Mutations in a minibinder directed at a Lokiarchaeota gelsolin-like protein

The target was a gelsolin-like domain-containing protein from a Candidatus Lokiarchaeota archaeon; the sequence used may represent one domain of it.

Target sequence: MSKEPNQFDNNKLHKNQQEEPMNEQNFNFLIFKLNVQSEEFEELKINQDEKVEHLLDSDEILLFVDNLNHRVWIWEGKNTSPKMKFISAELASIVRDQYAIDYNITTIDGGDEPIEFKILLGLELEV

Starting minibinder, 88 residues: SARERLRRELKDIFREQFRRVLRDRGEDVDDDEFERRFEDFYREEVEDLIDYYLAHHKRPEIRDLGLDDLRDLARRFVRDVLDELAAQ

Co-folded model of the target and the binder:
């Protein structure tokens, strides 16, 4: 199927049934970003045109609820502080209990991502 | 108070992990020196984190994280901070 890429909210309102008017896609995961000021994980809504890999910012910590592998991933950017990492690990249990009870929580160093995480996000695999 | 008892318990967890990290790094010191180093580390690096934890945990208790999980987090925190300080 040749979807009309790139043109959410433009003239490409089309036959593709979207339940959401905001170009939201149904992903195998939920994604949250640590907000250090509010000390919360805030859910990110990803539209169809966004490449999730661009959210992997070295200054951020992200939490993925992975319904494909039944796992919660804490992705830690390389420039994040010990305090951010401690807070994120503490908060991850709360998010897991809300969205993914019984999922295991796994911490990932940015740049050293496991293959299951790369597959989830459609990242290029090393040969 | 219950809050002050929890603070003491959290401090004891960090003291335990601080000692463990020093031993893992081959930096064993006698008890007097250990306490001096730990109290400085605690004041400078841990106290604010515990304040955060106490402020954001709706009681009751540490049961939201298992005790072993909290020890692991504290050990990683201690290790990461000491590594950062060593890099300065």
């Amino acid at each position: 199927m040749s979807k009309e890429p790139n043109q959410f909210d433009n003239n490409k309102l089309h036959k593709n049934q979207q339940e959401e008017p905001m170009n939201e896609q149904n992903f195998n995961f939920l994604i949250f970003k640590l907000n250090v000021q509010s000390e919360e994980f805030e859910e990110l809504k990803i539209n169809q045109d966004e490449k999730v890999e661009h959210l992997l910012d070295s200054d951020e910590i992200l939490l993925f609820v992975d319904n494909l592998n039944h796992r919660v991933w804490i992705w830690e950017g390389k420039n994040t502080s010990p305090k951010m990492k401690f807070i994120s690990a503490e908060l991850a249990s709360i998010v897991r209990d809300q969205y993914a009870i019984d999922y295991n929580i796994t911490t990932i160093d940015g740049g050293d991502e496991p293959i299951e995480f790369k597959i989830l996000l459609g990242l290029e695999l090393e040969v | 108070s219950a809050r002050e008892r929890l603070r003491r318990e959290l401090k004891d967890i960090f003291r335990e992990q601080f000692r463990r990290v020093l031993r893992d790094r081959g930096e064993d010191v006698d008890d007097d020196e250990f306490e001096r180093r730990f109290e400085d580390f605690y004041r400078e690096e841990v106290e604010d984190l515990i304040d955060y934890y106490l402020a954001h945990h709706k009681r009751p208790e540490i049961r939201d994280l298992g005790l072993d999980d909290l020890r692991d987090l504290a050990r990683r925190f201690v290790r990461d901070v000491l590594d950062e300080l060593a890099a300065q």

The site centered on a helical stretch of the target from Pro82 to Ile94, where the nonpolar Phe86, Ile87, Ala89 and Leu91 lay among Lys83, Lys85 and Glu90. Nearby strands contributed Glu39, Glu40 and Glu76. The binder faced this surface mainly with its second and third helices. All structures and outcomes described here were predicted computationally, and none was tested by experiment. Each design was made from, and compared with, the best one up to that point, termed the current lead.

1. Mutation of Leu49 to Asp, in the binder's second helix, was computed to be strongly unfavorable. The leucine had rested against the target's Phe86, whereas the mutant could not be placed on the target with confidence. A short, charged side chain is a poor partner for an aromatic ring and costly to bury, which probably explained the result.

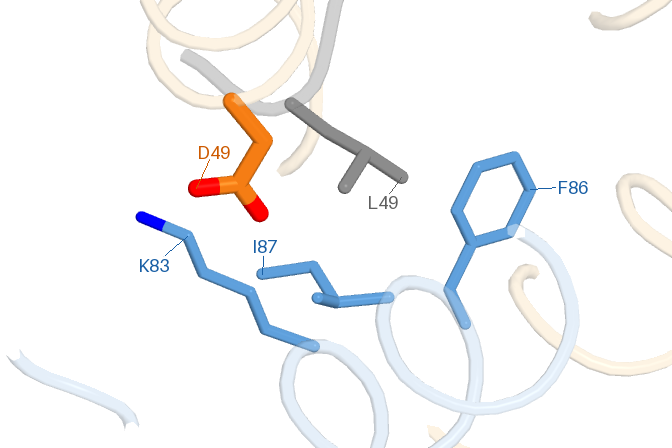
Leu49 to Asp, overlaid on the earlier pose near target Lys83, Phe86 and Ile87, with the old side chain gray, the new one orange and target residues blue. Dashes in these pictures mark polar contacts in a single prediction; the text counts only contacts that most of the models share.

2. Changing Leu73 to Lys in the third helix was computed to be favorable. The lysine kept the leucine's packing against target Phe86 and Ala89 and added a salt bridge to Glu90. Its hydrocarbon stem apparently stood in for leucine while its amine reached the acid. Elsewhere, binder Phe77 gained contact with target Lys83, binder Arg76 lay close to the like-charged Lys85, and binder Leu65 left Glu90. This design became the current lead.

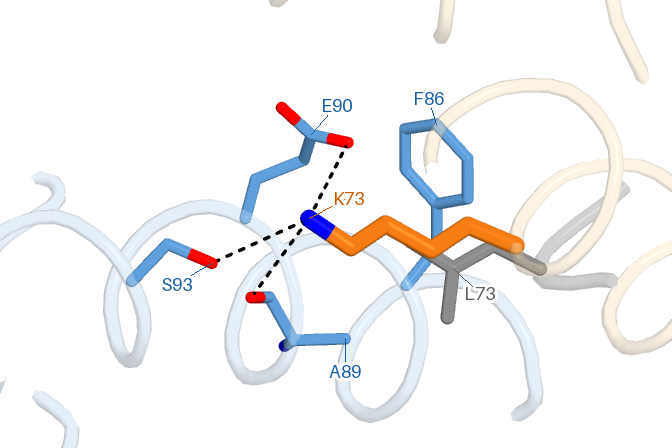
Leu73 to Lys, with target Phe86, Ala89, Glu90 and Ser93.

3. Replacing Arg76 with Glu, also in the third helix, was computed to be highly unfavorable. The binder's arginine had formed a salt bridge with the target's Glu76, and without it no reliable binding mode emerged. The reversal presumably set one acid against another, a cost that the nearby target Lys85 did not offset.

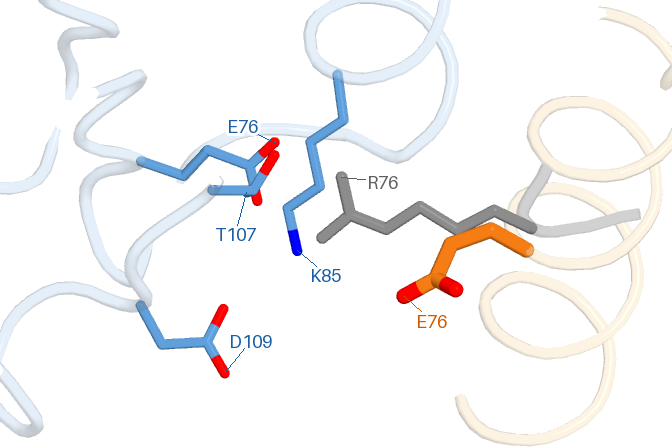
Binder Arg76 to Glu, with target Glu76, Lys85, Thr107 and Asp109.

4. The mutation of Arg76 to Phe was computed to be strongly unfavorable. The binder again lacked a dependable position on the target. Phenylalanine offers bulk but cannot pair with the target's Glu76, so size alone seemed insufficient to replace the arginine.

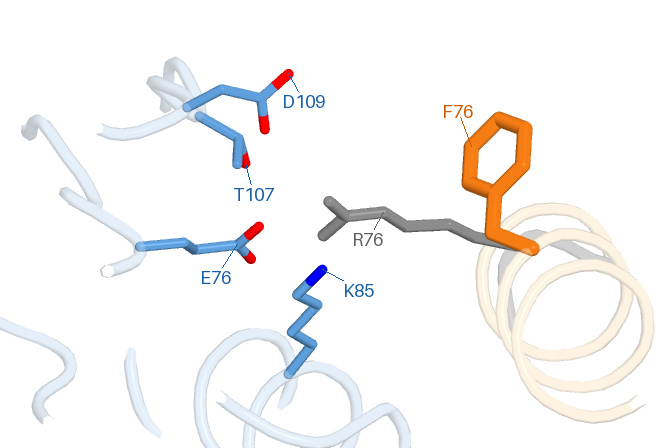
Binder Arg76 to Phe, with target Glu76, Lys85, Thr107 and Asp109.

5. Exchanging Arg76 for Gln was computed to be very unfavorable. The glutamine made no lasting contact with the target, and binder His56 lost a hydrogen bond to target Glu39. Since acidic, aromatic and neutral polar replacements had all fared badly, the position appeared to need arginine's positive charge and reach toward the target's Glu76.

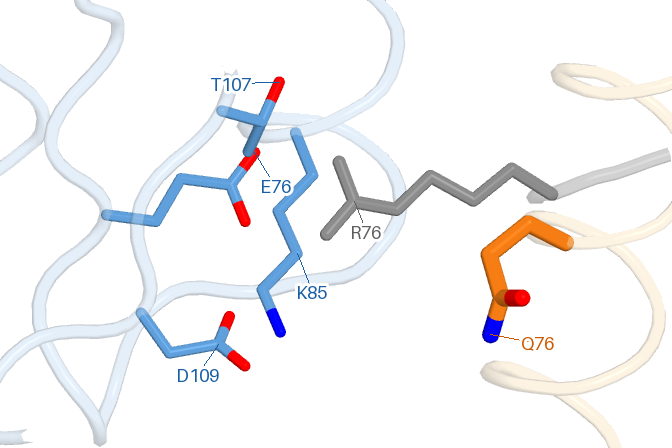
Binder Arg76 to Gln, with target Glu76, Lys85, Thr107 and Asp109.

6. Two mutations in the second helix, Asp51 to Glu and Tyr53 to Val, were together computed to be favorable. Position 51 had no persistent target contact in either form. Tyr53 had lain against target Glu90, whereas the smaller valine packed against Phe86; binder His56 meanwhile lost its hydrogen bond to target Glu39. Extra nonpolar cover for Phe86 was a plausible benefit, but neither mutation was tested alone. Both were carried into the current lead.

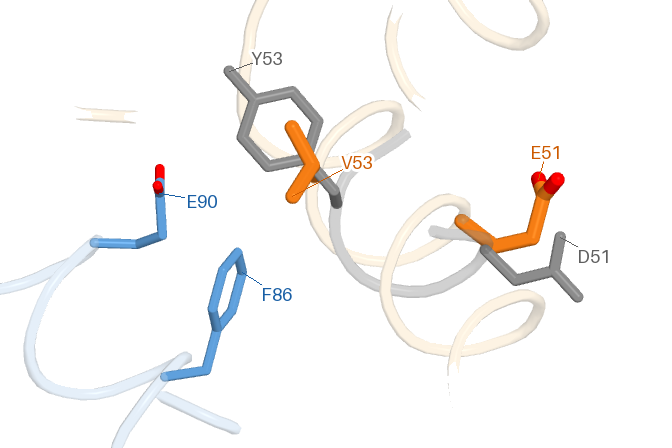
Tyr53 to Val and Asp51 to Glu, with target Phe86 and Glu90.

7. Mutation of His57 to Phe, in the loop after the second helix, was computed to be unfavorable. The histidine had formed a hydrogen bond with target Glu90. The phenylalanine ring, which has no polar atoms, could not make that bond and found no stable contact in its place, the likely reason for the setback.

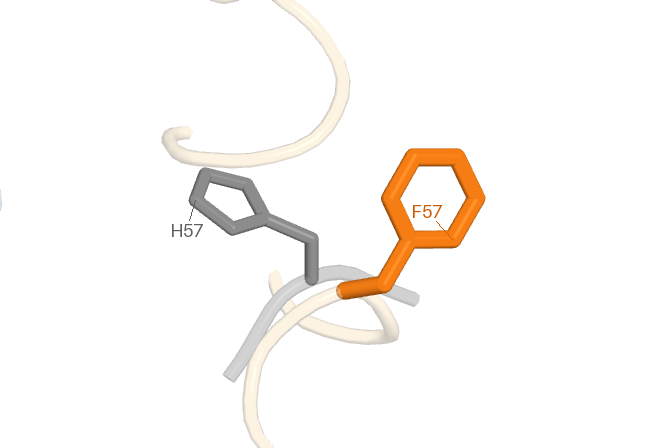
His57 to Phe, with the old binder overlaid on the new pose and no target residue near enough to be drawn.

8. Conversion of Tyr52 to Phe in the second helix was computed to be favorable. The tyrosine had packed against target Glu39 and Ile87; the phenylalanine retained these contacts and extended them to Glu90 and Leu91. Removing the hydroxyl may have let the ring settle more fully onto the nonpolar patch formed by Ile87 and Leu91. The design was adopted as the current lead.

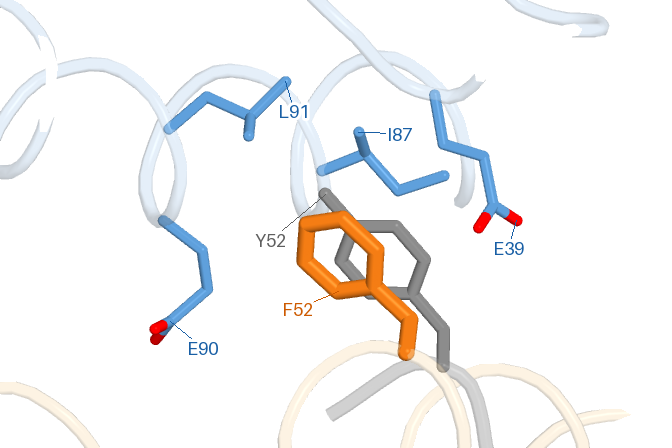
Tyr52 to Phe, with target Glu39, Ile87, Glu90 and Leu91.

9. Changing Phe52 to Arg was computed to be unfavorable. The arginine formed a salt bridge with target Glu39 and still touched Ile87, but it gave up Glu90 and Leu91 and approached the positive Lys83. The binder shifted, its His56 trading a hydrogen bond to target Glu40 for one to Glu39 and contacts with Ile87 and Leu91. Binder Lys73 lost its salt bridge to Glu90, and Arg76 its packing on Lys85. The new ion pair seemingly did not repay these losses.

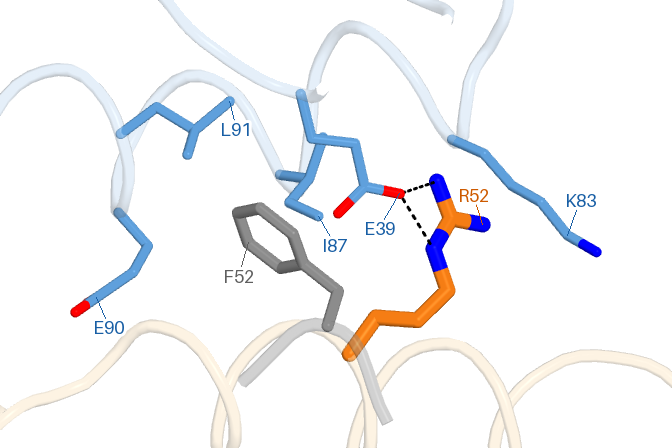
Phe52 to Arg, with target Glu39, Lys83, Ile87, Glu90 and Leu91.

10. Replacement of Phe52 by Glu was computed to be strongly unfavorable. The glutamate paired with target Lys83 but pressed against the like-charged Glu39 and abandoned Ile87, Glu90 and Leu91. The binder again moved: its Leu49 reached Ile87, its His56 left Glu40 for Glu39 and Leu91, and the Lys73 salt bridge and Arg76 packing were lost as before. With opposite charges flanking this position, either charged residue met a repulsive neighbor, so a neutral ring appeared the better fit.

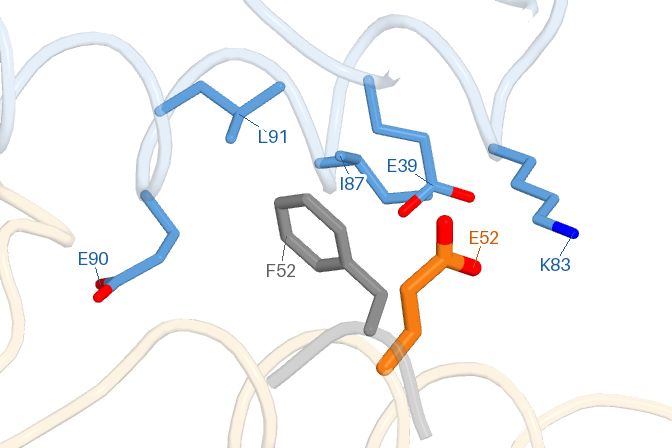
Phe52 to Glu, with target Glu39, Lys83, Ile87, Glu90 and Leu91.

11. The combination of Leu49 to Tyr and Val81 to Pro was computed to be highly unfavorable. In the current lead, Leu49 touched target Lys83 and Phe86, while Val81, in the third helix, touched Pro82. The double mutant had no trustworthy placement. Tyrosine may have crowded the interface and proline may have distorted the helix, but this design could not separate the two effects.

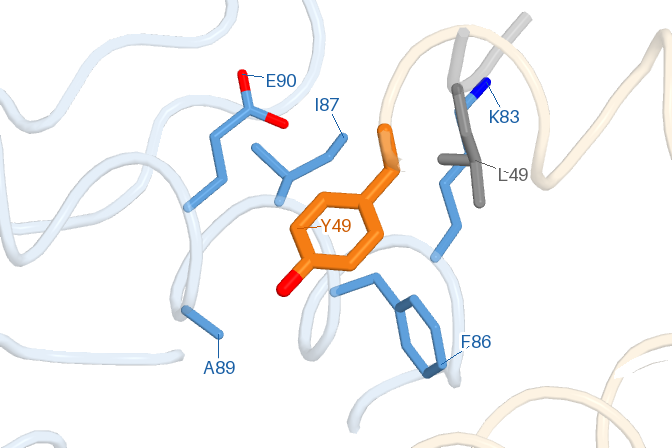
Leu49 to Tyr, with target Lys83, Phe86, Ile87, Ala89 and Glu90.

12. Pairing Phe14 to Leu with Ala74 to Tyr was computed to be very unfavorable. Phe14 had reached from the first helix to target Phe86, which Ala74 in the third helix only grazed. The position of the mutant on the target was uncertain. Removing one ring and inserting another could have upset the fit around Phe86 or the binder's own core, and either mutation might have been responsible.

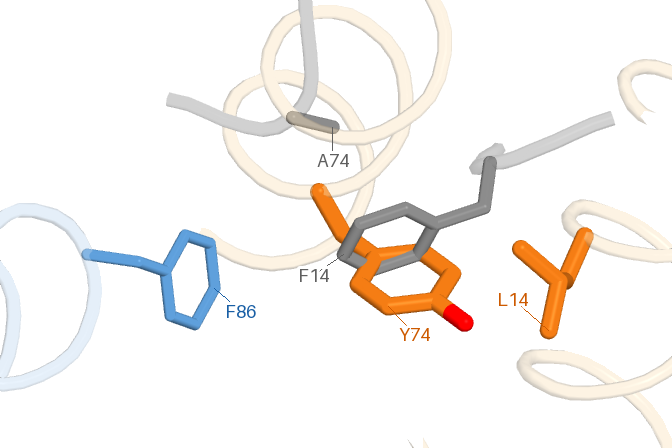
Ala74 to Tyr and Phe14 to Leu, with target Phe86.

13. Mutating Phe77 to Ser, in the third helix, was computed to be strongly unfavorable. The ring had spanned target Pro82, Lys83 and Phe86, and the serine variant yielded no convincing complex. So small and polar a side chain would be expected to leave much of this surface uncovered.

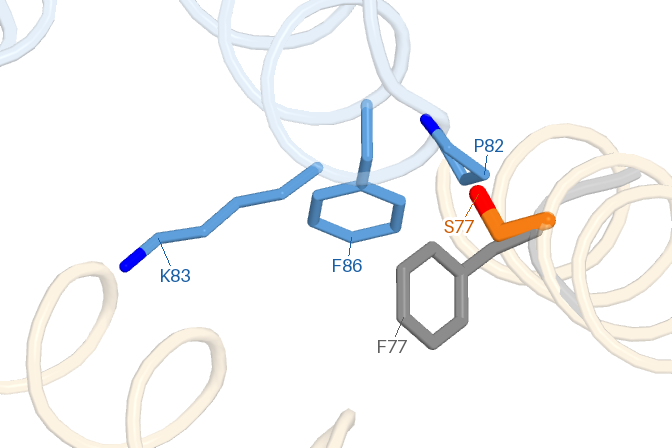
Phe77 to Ser, overlaid on the earlier pose near target Pro82, Lys83 and Phe86.

14. Arg59 to Val, together with Glu84 to Leu, was computed to be essentially neutral. Loop position 59 stayed out of regular contact with the target, and the leucine in the third helix packed against target Pro82 as the glutamate had. Binder Lys73 gained a hydrogen bond to the backbone of target Ala89, without evident benefit. The Pro82 contact seemed to tolerate either side chain, and the current lead was retained.

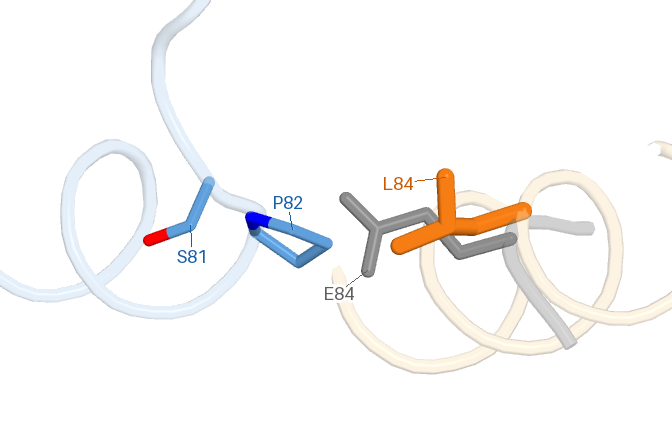
Glu84 to Leu, with target Ser81 and Pro82.

15. The joint mutation of Asp48 to Lys and Phe77 to Asp was computed to be highly unfavorable. Asp48, in the second helix, had only brushed target Lys83, while Phe77 had covered Pro82, Lys83 and Phe86. No credible pose was found. Given the serine result, loss of the ring may have sufficed, although a new lysine near Lys83 could also have contributed.

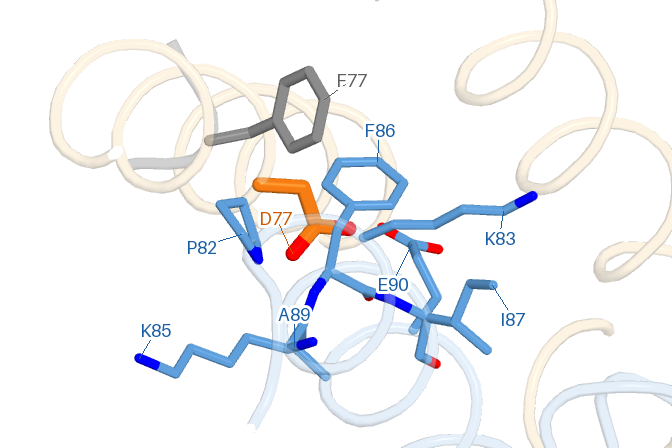
Phe77 to Asp, overlaid on the earlier pose near target Pro82, Lys83, Lys85, Phe86, Ile87, Ala89 and Glu90.

16. Substitution of Phe77 by Glu was computed to be strongly unfavorable. Although an acid might in principle pair with target Lys83, the binder had no well-defined placement. Taken with the serine and aspartate designs, this suggested that position 77 served chiefly to lay a broad nonpolar face over target Pro82 and Phe86.

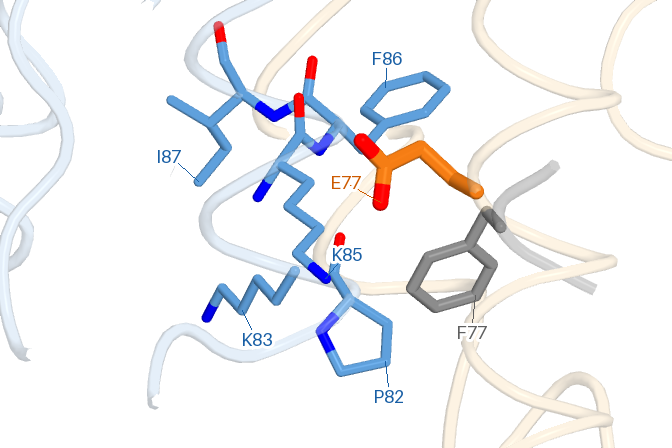
Phe77 to Glu, overlaid on the earlier pose near target Pro82, Lys83, Lys85, Phe86 and Ile87.

17. Shortening Glu35 to Asp in the second helix was computed to be about neutral. Neither side chain engaged the target consistently and the charge was preserved, so little change would be expected. The mutation was not carried forward.

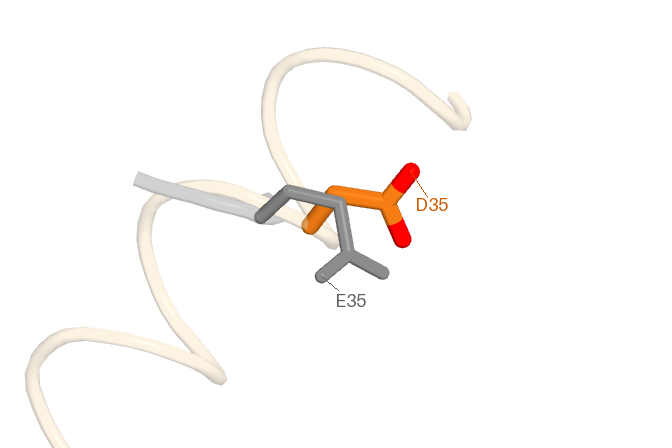
Glu35 to Asp, with no target residue close enough to be drawn.

18. The single mutation of Leu49 to Tyr was computed to be very unfavorable. The leucine's packing against target Lys83 and Phe86 gave way to an uncertain binding mode. Tyrosine was thus damaging even without the proline of design 11, perhaps because its large, hydroxyl-bearing ring did not fit the space that leucine filled.

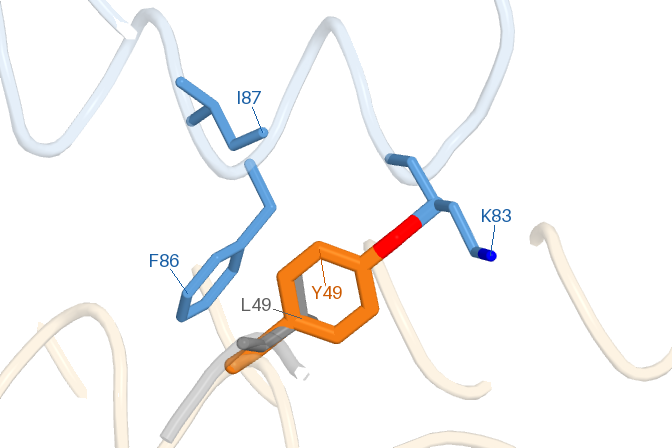
Leu49 to Tyr, with target Lys83, Phe86 and Ile87.

19. Leu49 to Asp, now made in the current lead, was computed to be strongly unfavorable. As in design 1, replacing the leucine beside target Phe86 left no reliable complex, despite the improvements made in between. The aspartate and tyrosine results together pointed to a need for a nonpolar side chain of moderate size.

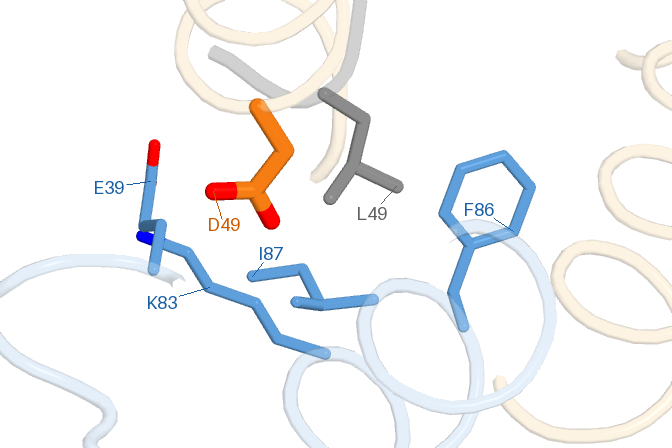
Leu49 to Asp, overlaid on the earlier pose near target Glu39, Lys83, Phe86 and Ile87.

The best design overall was design 8, which carried Asp51 to Glu, Tyr52 to Phe, Tyr53 to Val and Leu73 to Lys. It was computed to be far more favorable than the starting binder, and its interface was predicted with confidence.

Final sequence: SARERLRRELKDIFREQFRRVLRDRGEDVDDDEFERRFEDFYREEVEDLIEFVLAHHKRPEIRDLGLDDLRDKARRFVRDVLDELAAQ

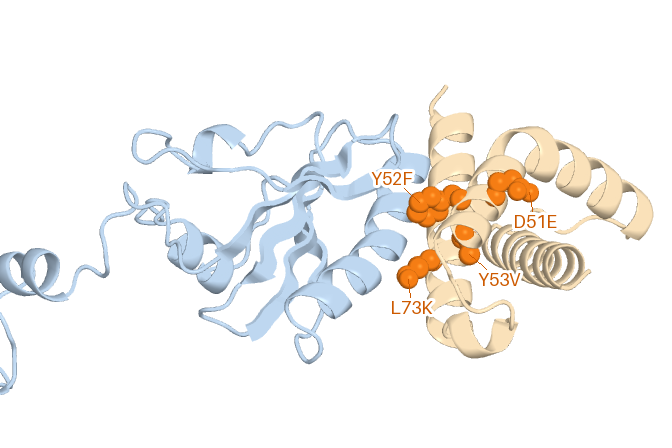
The final complex, with the target pale blue, the binder pale orange and the side chains that differ from the start shown as orange spheres.

The predictions favored a nonpolar cluster around the target's Phe86, supplied by binder Phe14, Leu49, Val53, Phe77 and the stem of Lys73. Within it, they supported a medium-sized aliphatic residue at position 49 and a broad hydrophobic ring at position 77, which also covered target Pro82 alongside binder Asp80, Val81 and Glu84. Over target Ile87 and Leu91, phenylalanine was the preferred residue at position 52. Around this center, they favored long, positive side chains facing target acids, with Lys73 reaching Glu90 and Arg76 reaching the target's Glu76. Binder His56 added a hydrogen bond to target Glu40, and histidine was preferred to phenylalanine at position 57, although its bond to Glu90 was not among the final contacts.

The changes to avoid, on these predictions, were aspartate or tyrosine at binder position 49, either charge at 52, small polar or acidic residues at 77, and loss of the arginine at 76. A new salt bridge was not favored when it came at the expense of the nonpolar packing.